The target is the ArnR1-like winged helix-turn-helix domain-containing protein from Sulfolobales.

Target sequence: MVKCSIEILNAILVAVYDATNGSLSAHVPLEAILRRFPGHLRGDVRRCVKELIKRGLLTLHPTRGSTTYQLTQRGLECATRLIKGEISSIEECY

Starting nanobody (VHH), numbered sequentially along the chain: EVQLVESGGGLVQPGGSLRLSCAASGFIPGFLSIAWFRQAPGKEREFVAESFLSGTLKYGASVVGRFTMSRDDSKNTVYLQMNSLRAEDTAVYYCAALVLVRGSPPKYYWGQGTLVTVSS

Predicted complex (target, then binder):
């Protein structure tokens, strides 16, 4: 079983923040997240997005044609703190 | 600005070993990992190994079991121990730092490269 590195989890949350421009109402397809990462990491990113959902930092937003991803309120707060340098890891977000 | 300095390249016989070093200097918020890539003449750049700050390691399929990565956190230096070298390992080896830049995709910052030649 391959664990998700904390660095990848942090980077995914920030990537979703950037892709949604910090909006709680915006949602993005998985491809919009994946293309923000080097190719050799995209398998890890695809797997690790699920962990952020389990932690309550992202949520799914189903559409008719695809599944999209969205920040939760906690996810937005956590991403903002990471970006401002107030914390160094999503583990500090409870 | 992050700066990366590779060293340790050279000529080695098949079956031999070589240790590469990559010293990182400078501070950049969002630093995620240091990786090794290589590029043989006429080929695309290939992922070799990566060490995340947390200690997680990742290896390319062509080097698993032969190459190992380690680091000295006190010196911000990573090492690539290359064992059981083959002619196919001949390439310029690049050290790269993965950095999360706000408003952009995560990006590698590249060193200058060090040449490894595996030849009789």
């Amino acid at each position: 079983m391959v664990k998700c590195s904390i660095e990848i989890l942090n980077a995914i949350l920030v990537a979703v923040y950037d892709a949604t421009n910090g909006s709680l109402s915006a949602h993005v397809p998985l491809e919009a997240i994946l293309r923000r990462f080097p190719g050799h990491l995209r398998g890890d990113v695809r797997r690790c997005v699920k962990e952020l959902i389990k932690r309550g930092l992202l949520t799914l937003h189903p559409t008719r044609g695809s599944t999209t991803y969205q920040l939760t309120q906690r996810g937005l707060e956590c991403a903002t703190r990471l970006i401002k340098g107030e914390i160094s890891s999503i583990e500090e977000c409870y | 600005e992050v700066q990366l300095v590779e060293s340790g390249g050279g000529l080695v016989q098949p079956g031999g070993s070589l240790r590469l070093s990559c010293a990182a200097s400078g501070f950049i918020p969002g630093f995620l990992s240091i990786a090794w890539f290589r590029q043989a003449p006429g080929k695309e750049r290939e992922f070799v190994a990566e060490s995340f700050l947390s200690g997680t390691l990742k290896y390319g399929a062509s080097v698993v079991g032969r190459f190992t990565m380690s680091r000295d956190d006190s010196k911000n230096t990573v090492y690539l121990q290359m064992n059981s070298l083959r002619a196919e390992d001949t390439a310029v080896y690049y050290c790269a730092a993965l950095v999360l830049v706000r408003g952009s995709p995560p990006k590698y910052y590249w060193g200058q490269g060090t040449l490894v030649t595996v030849s009789s």

All structures and binding effects described here are computed, and none has been measured.

The first candidate, G103A in CDR3, is predicted to be neutral relative to the starting nanobody. The substitution adds a methyl group and restricts a flexible backbone position. Neither version can be placed on the target with confidence, so there are no reliable contacts to compare. The starting sequence remains the current lead.

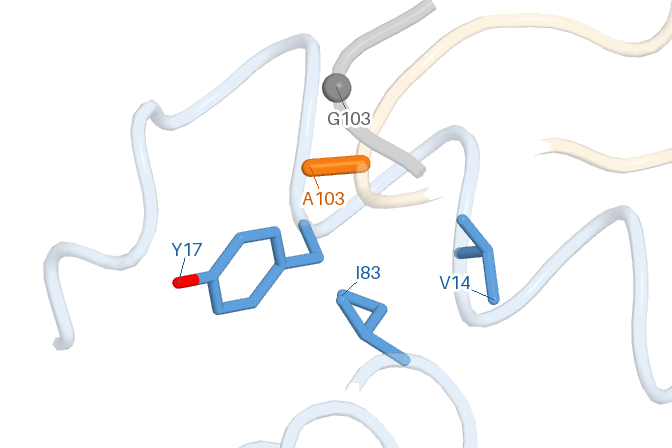
G103A near target Val14, Tyr17 and Ile83, with the old binder laid onto the new pose, the old side chain in gray, the new one in orange and target residues in blue. In every panel, a dashed line is a polar contact in that particular model; only those that persist from model to model count as bonds in the text.

F52R in CDR2, together with L100I in CDR3, scores below the current lead. The first substitution replaces an aromatic ring with a flexible cation, and the second moves an aliphatic branch closer to the backbone. The binding mode stays uncertain, and the loss cannot be assigned to either change. Both are dropped.

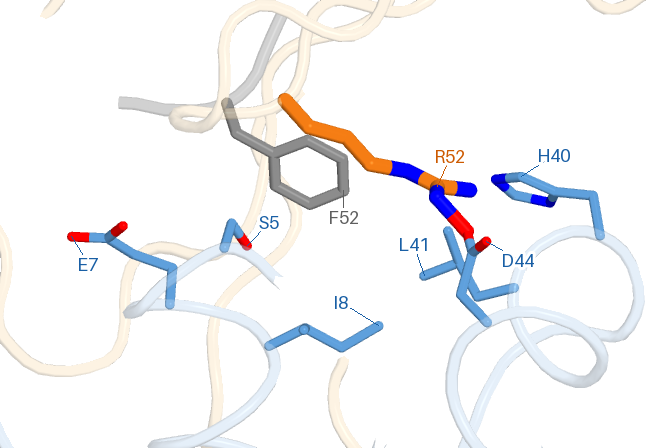
F52R with target Ser5, Glu7, Ile8, His40, Leu41 and Asp44.

With K58R in CDR2, the nanobody is predicted to bind worse. The positive charge is preserved, but a compact amine becomes a broad, planar guanidinium group. Without a dependable pose for either sequence, contacts offer no explanation. Lys58 is retained.

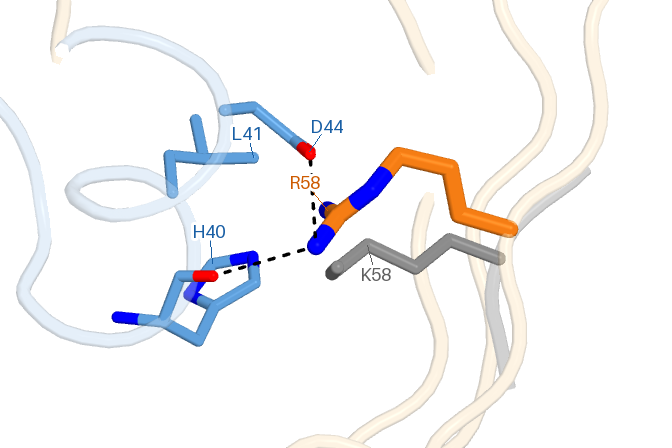
K58R with target His40, Leu41 and Asp44.

L53R, also in CDR2, scores level with the current lead. Exchanging a hydrophobic side chain for a charged one leaves the placement of the nanobody unresolved, and the substitution is not carried forward.

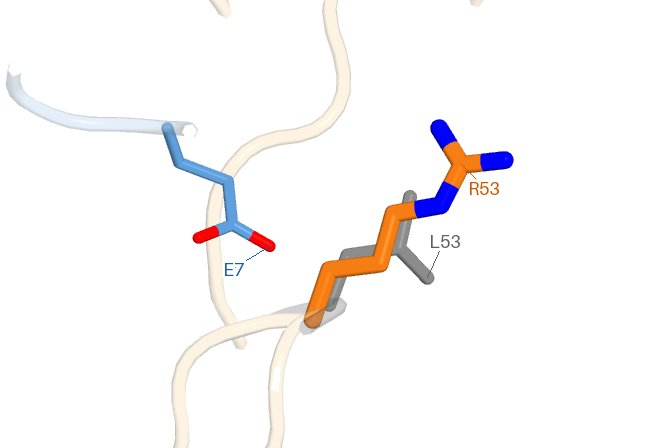
L53R beside target Glu7.

The CDR3 substitution Y108Q is predicted to be neutral. Gln108 rests against target Pro38 in the new model, whereas the tyrosine version has no trustworthy pose for comparison. This contact brings no overall advantage, so Tyr108 stays.

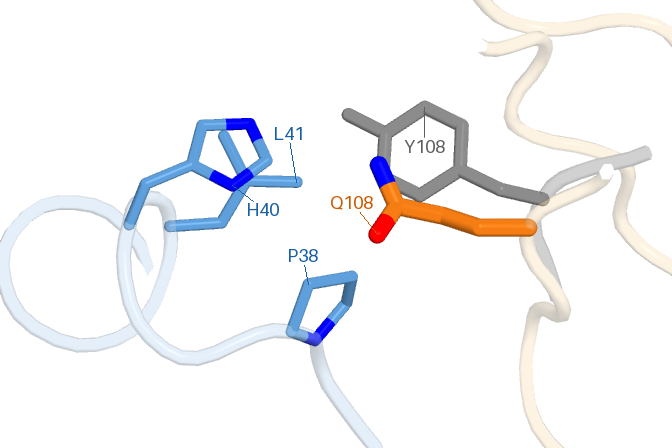
Y108Q with target Pro38, His40 and Leu41.

Combining P29R in CDR1 with V99R in CDR3 is predicted to be beneficial. The nanobody previously had no well-defined position on the target, yet neither new arginine makes a persistent contact with it. An indirect effect on loop conformation or overall charge is possible, though the two contributions cannot be separated. This candidate becomes the current lead.

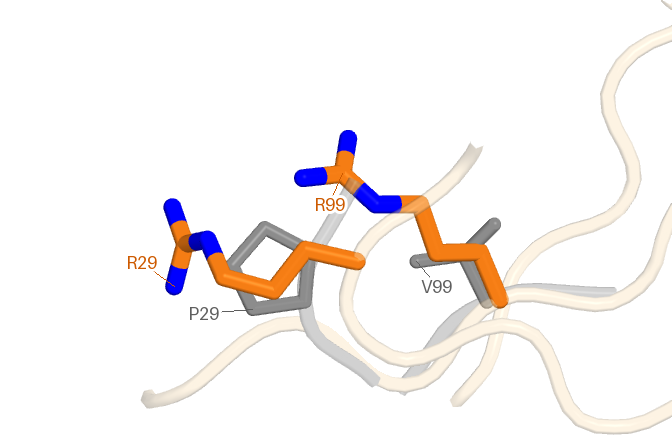
P29R and V99R, with no target residue close enough to be drawn.

G103N in CDR3 scores far above the current lead. Gly103 only grazes Asp18 on a target helix, whereas Asn103 sits firmly against it. The surrounding interface also shifts. Binder Arg102 gains contact with target Val14, binder Leu100 moves from target Val14 to Phe37, and binder Glu50 replaces the nanobody's own framework Phe37 against target His40. Binder Pro105 leaves target Arg36.

A small polar amide suits the neighborhood of a carboxylate and may help settle CDR3 there. Alanine gave no such benefit, although it was tested in the starting background. Asn103 is carried forward.

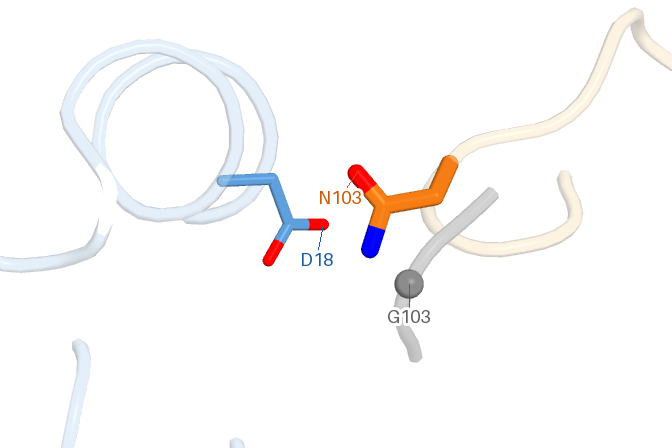
G103N beside target Asp18.

The double reversion R29P and N103G is predicted to be strongly deleterious. Position 29 has no stable target contact as either residue, while Gly103 loses the contact that asparagine made with target Asp18. Binder Glu50 and Leu100 give up their recently gained partners, and binder Phe52 separates from target Leu41. The result agrees with the earlier gain from Asn103 alone, but a contribution from position 29 cannot be excluded. The lead is unchanged.

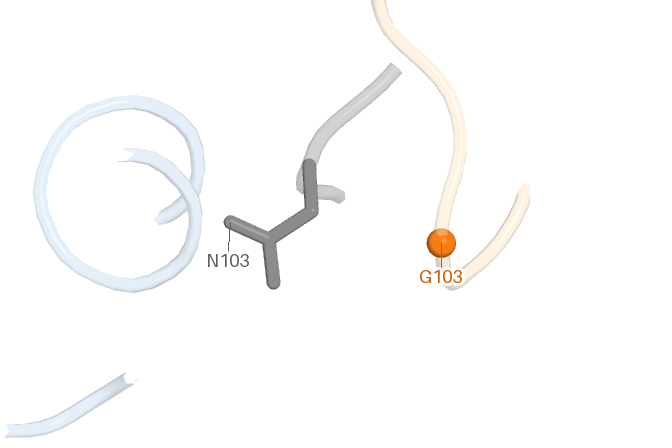
N103G, with the old binder laid onto the new pose and no target residue near enough to be drawn.

A candidate carrying V101K and R102L in CDR3 is predicted to bind much worse. Neither valine nor lysine at 101 engages the target consistently. Arg102, however, lies against target Val14, Asp18 and Ile83 and forms a salt bridge with Asp18, while Leu102 keeps only Ile83. Binder contacts with target Leu41 and Phe37 are also lost, through Phe52 and Leu100 respectively. The missing charge pair is a plausible cause, though Lys101 may share responsibility. Neither substitution is kept.

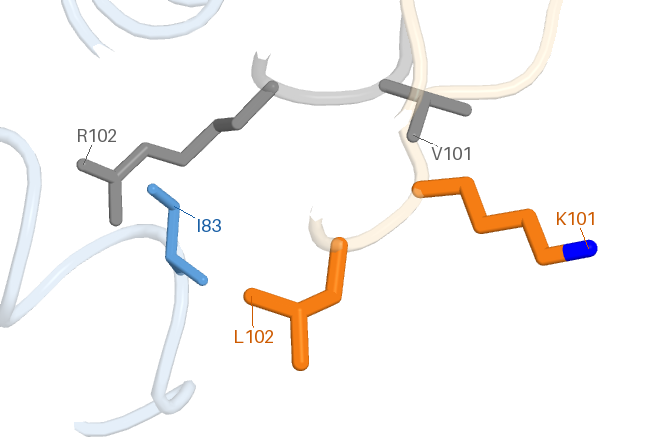
R102L and V101K with target Ile83, the old binder laid onto the new pose.

V101T alone scores far below the current lead. Threonine has nearly the shape of valine, with a hydroxyl in place of one methyl, yet the complex can no longer be modelled confidently. Because Val101 has no lasting target contact, the interface does not explain the loss. Its hydrophobic side chain may instead support the shape of CDR3, and it is retained.

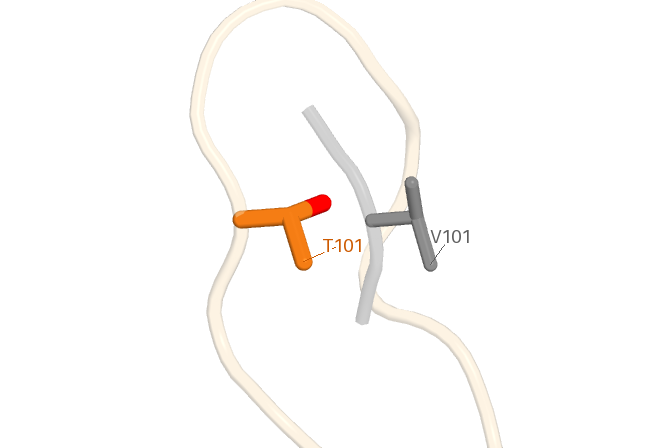
V101T, with no target residue within drawing range.

For Y108F, the predicted effect is strongly deleterious. Tyr108 lies against Pro38 in a target loop, and removing its hydroxyl leaves the nanobody without a reliable pose. Phenylalanine should be able to make the same ring contact, so that contact alone does not account for the difference. The lead keeps its tyrosine.

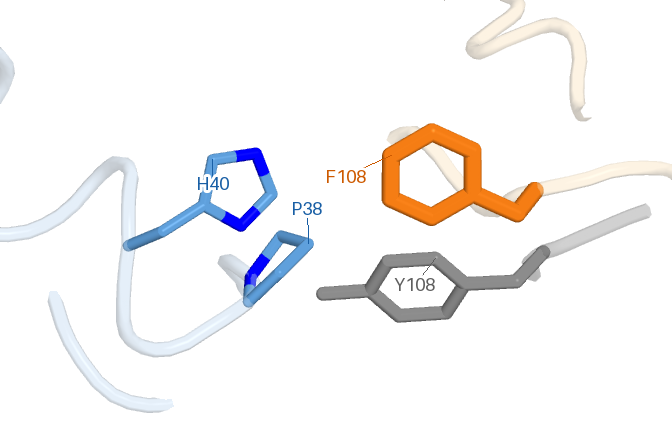
Y108F with target Pro38 and His40.

R102M is predicted to bind far worse than the current lead. Met102 still reaches target Asp18 and Ile83 and exchanges Val14 for Tyr17, but it cannot form the salt bridge. Binder Asn103 also loses target Asp18, and binder Glu50 and Phe52 lose target His40 and Leu41, respectively. This single substitution suggests that a long nonpolar side chain is insufficient and that the charge pair helps anchor the loop, in keeping with the leucine candidate. Arg102 stays.

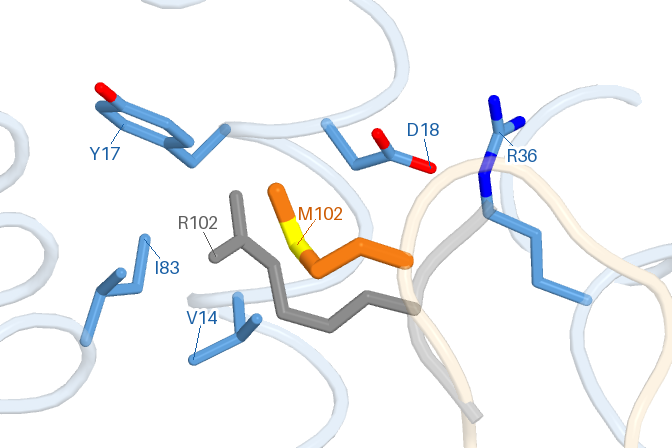
R102M with target Val14, Tyr17, Asp18, Arg36 and Ile83.

P106T in CDR3 is predicted to be highly beneficial. Pro106 lies along target Arg36, Phe37 and Pro38. Thr106 keeps the Phe37 contact and hydrogen bonds to the backbone of Arg36 through both its own backbone and its side chain. Proline has neither a backbone NH nor a hydroxyl, so threonine probably gains by satisfying polar groups at the end of this target helix.

Elsewhere, binder Leu100 moves from target Phe37 to Ala11 and Val14, and binder Arg102 releases Val14. The nanobody's framework Phe37 again rests on target His40, replacing the packing by binder Glu50. This candidate becomes the current lead.

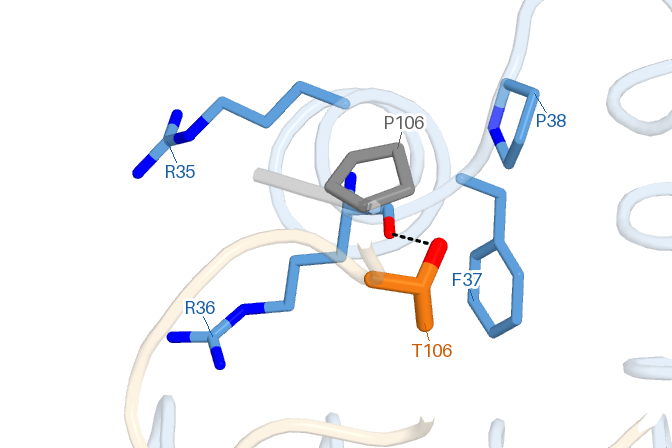
P106T with target Arg35, Arg36, Phe37 and Pro38.

At the same position, T106E scores far below the current lead. Glu106 holds no consistent target contact, losing both the hydrogen bonding to Arg36 and the packing against Phe37. Binder Phe52 also parts from target Leu41. Glutamate has a backbone NH, so that feature alone appears insufficient. Its longer, charged side chain probably fits poorly and cannot donate a hydrogen bond as the hydroxyl does. Thr106 is retained.

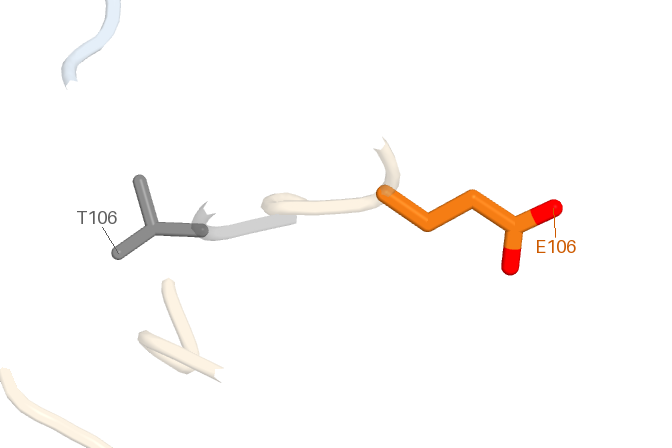
T106E, with the old binder laid onto the new pose and no target residue close enough to be shown.

Y108F, now in the Thr106 background, is predicted to be deleterious. In this lead, Tyr108 contacts target Pro38 and His40 and hydrogen bonds to the histidine, while Phe108 retains only Pro38. Binder Thr106 picks up target Pro38, but binder Leu98, Leu100 and Pro105 lose target Pro38, Val14 and Arg36, respectively. The hydroxyl thus seems to help position CDR3. Glutamine, which is also polar, was tolerated here, although only in the starting sequence. Tyr108 stays.

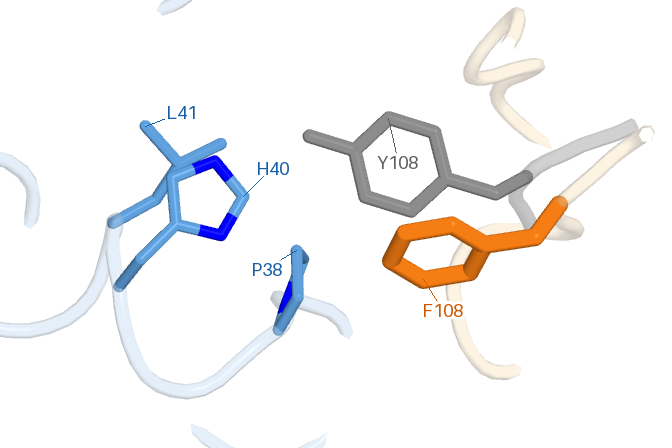
Y108F with target Pro38, His40 and Leu41.

Pairing T56I in CDR2 with Y108F also scores below the current lead. Threonine and isoleucine at 56 both contact target Ser5. Phe108 again loses target His40, and the other CDR3 contacts change just as they do with Y108F alone. That substitution is therefore probably enough to explain the decline, with no evident compensation from Ile56. Both are discarded.

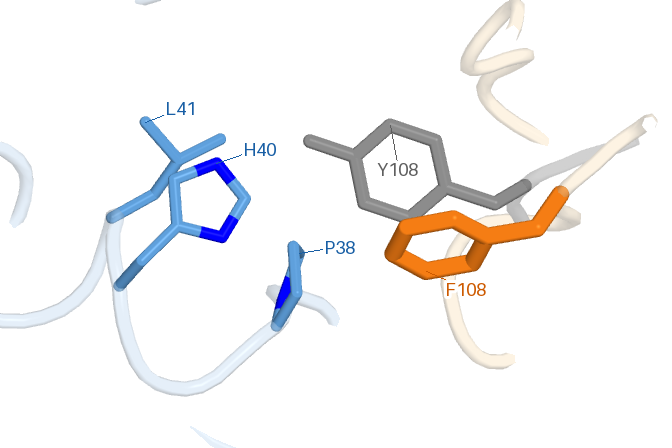
Y108F with target Pro38, His40 and Leu41 in the candidate that also carries T56I.

With R29L in CDR1 and F52W in CDR2, the nanobody is predicted to bind much worse. In the lead, Arg29 merely brushes target Gly85, while Phe52 nestles among target Ser5, Glu7, Ile8 and Leu41. The new candidate has no dependable binding mode. A larger indole ring may overfill that site, but an indirect role for Arg29 remains possible. Neither substitution is adopted.

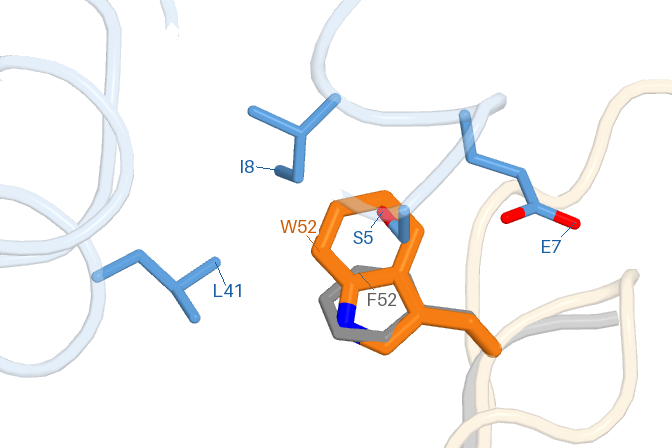
F52W with target Ser5, Glu7, Ile8 and Leu41, the variant laid onto the earlier design's pose.

The best design overall carries P29R, V99R, G103N and P106T. It is predicted to bind far better than the starting nanobody, and its interface is modelled with confidence.

Final sequence: EVQLVESGGGLVQPGGSLRLSCAASGFIRGFLSIAWFRQAPGKEREFVAESFLSGTLKYGASVVGRFTMSRDDSKNTVYLQMNSLRAEDTAVYYCAALRLVRNSPTKYYWGQGTLVTVSS

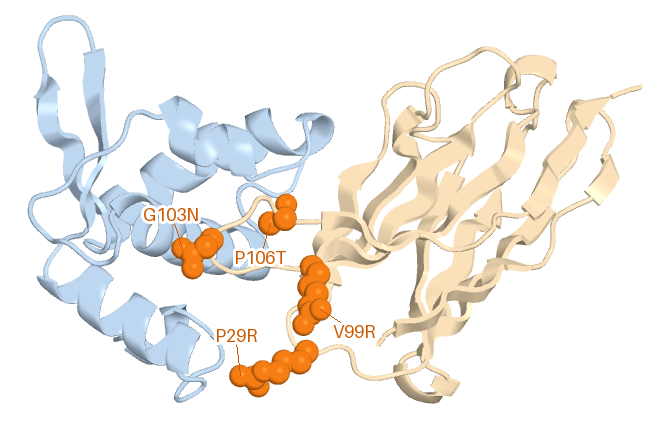
The whole final complex, with the target in pale blue, the binder in pale orange and side chains that differ from the start as orange spheres.

Against this target, the predictions favor a CDR3 with specific polar anchors. Target Asp18 is best met by a positive side chain at binder position 102 and a small amide residue at 103, here arginine and asparagine. The backbone of target Arg36 favors a compact hydrogen-bonding partner, Thr106, and target Pro38 and His40 favor the ring and hydroxyl of Tyr108. Between these anchors, binder Leu98 and Leu100 provide nonpolar contact with target Pro38, Ala11 and Val14.

CDR2 and the framework complete the modelled interface. Binder Phe52 fills the site around target Ile8 and Leu41, Lys58 pairs with target Asp44, and Ser54 and the backbone of Leu53 hydrogen bond to target Glu7. Target His40 is met by binder Phe37 and Phe47 and by a hydrogen bond from binder Glu50.

The predictions disfavor nonpolar replacements for Arg102, glycine at 103, proline or glutamate at 106, phenylalanine at 108 and, in the starting background, arginine at 58. Arginine and tryptophan at 52 are also suspect, though each was tested only alongside another substitution. Val101 and the Arg29 and Arg99 pair are worth preserving despite little or no direct contact with the target.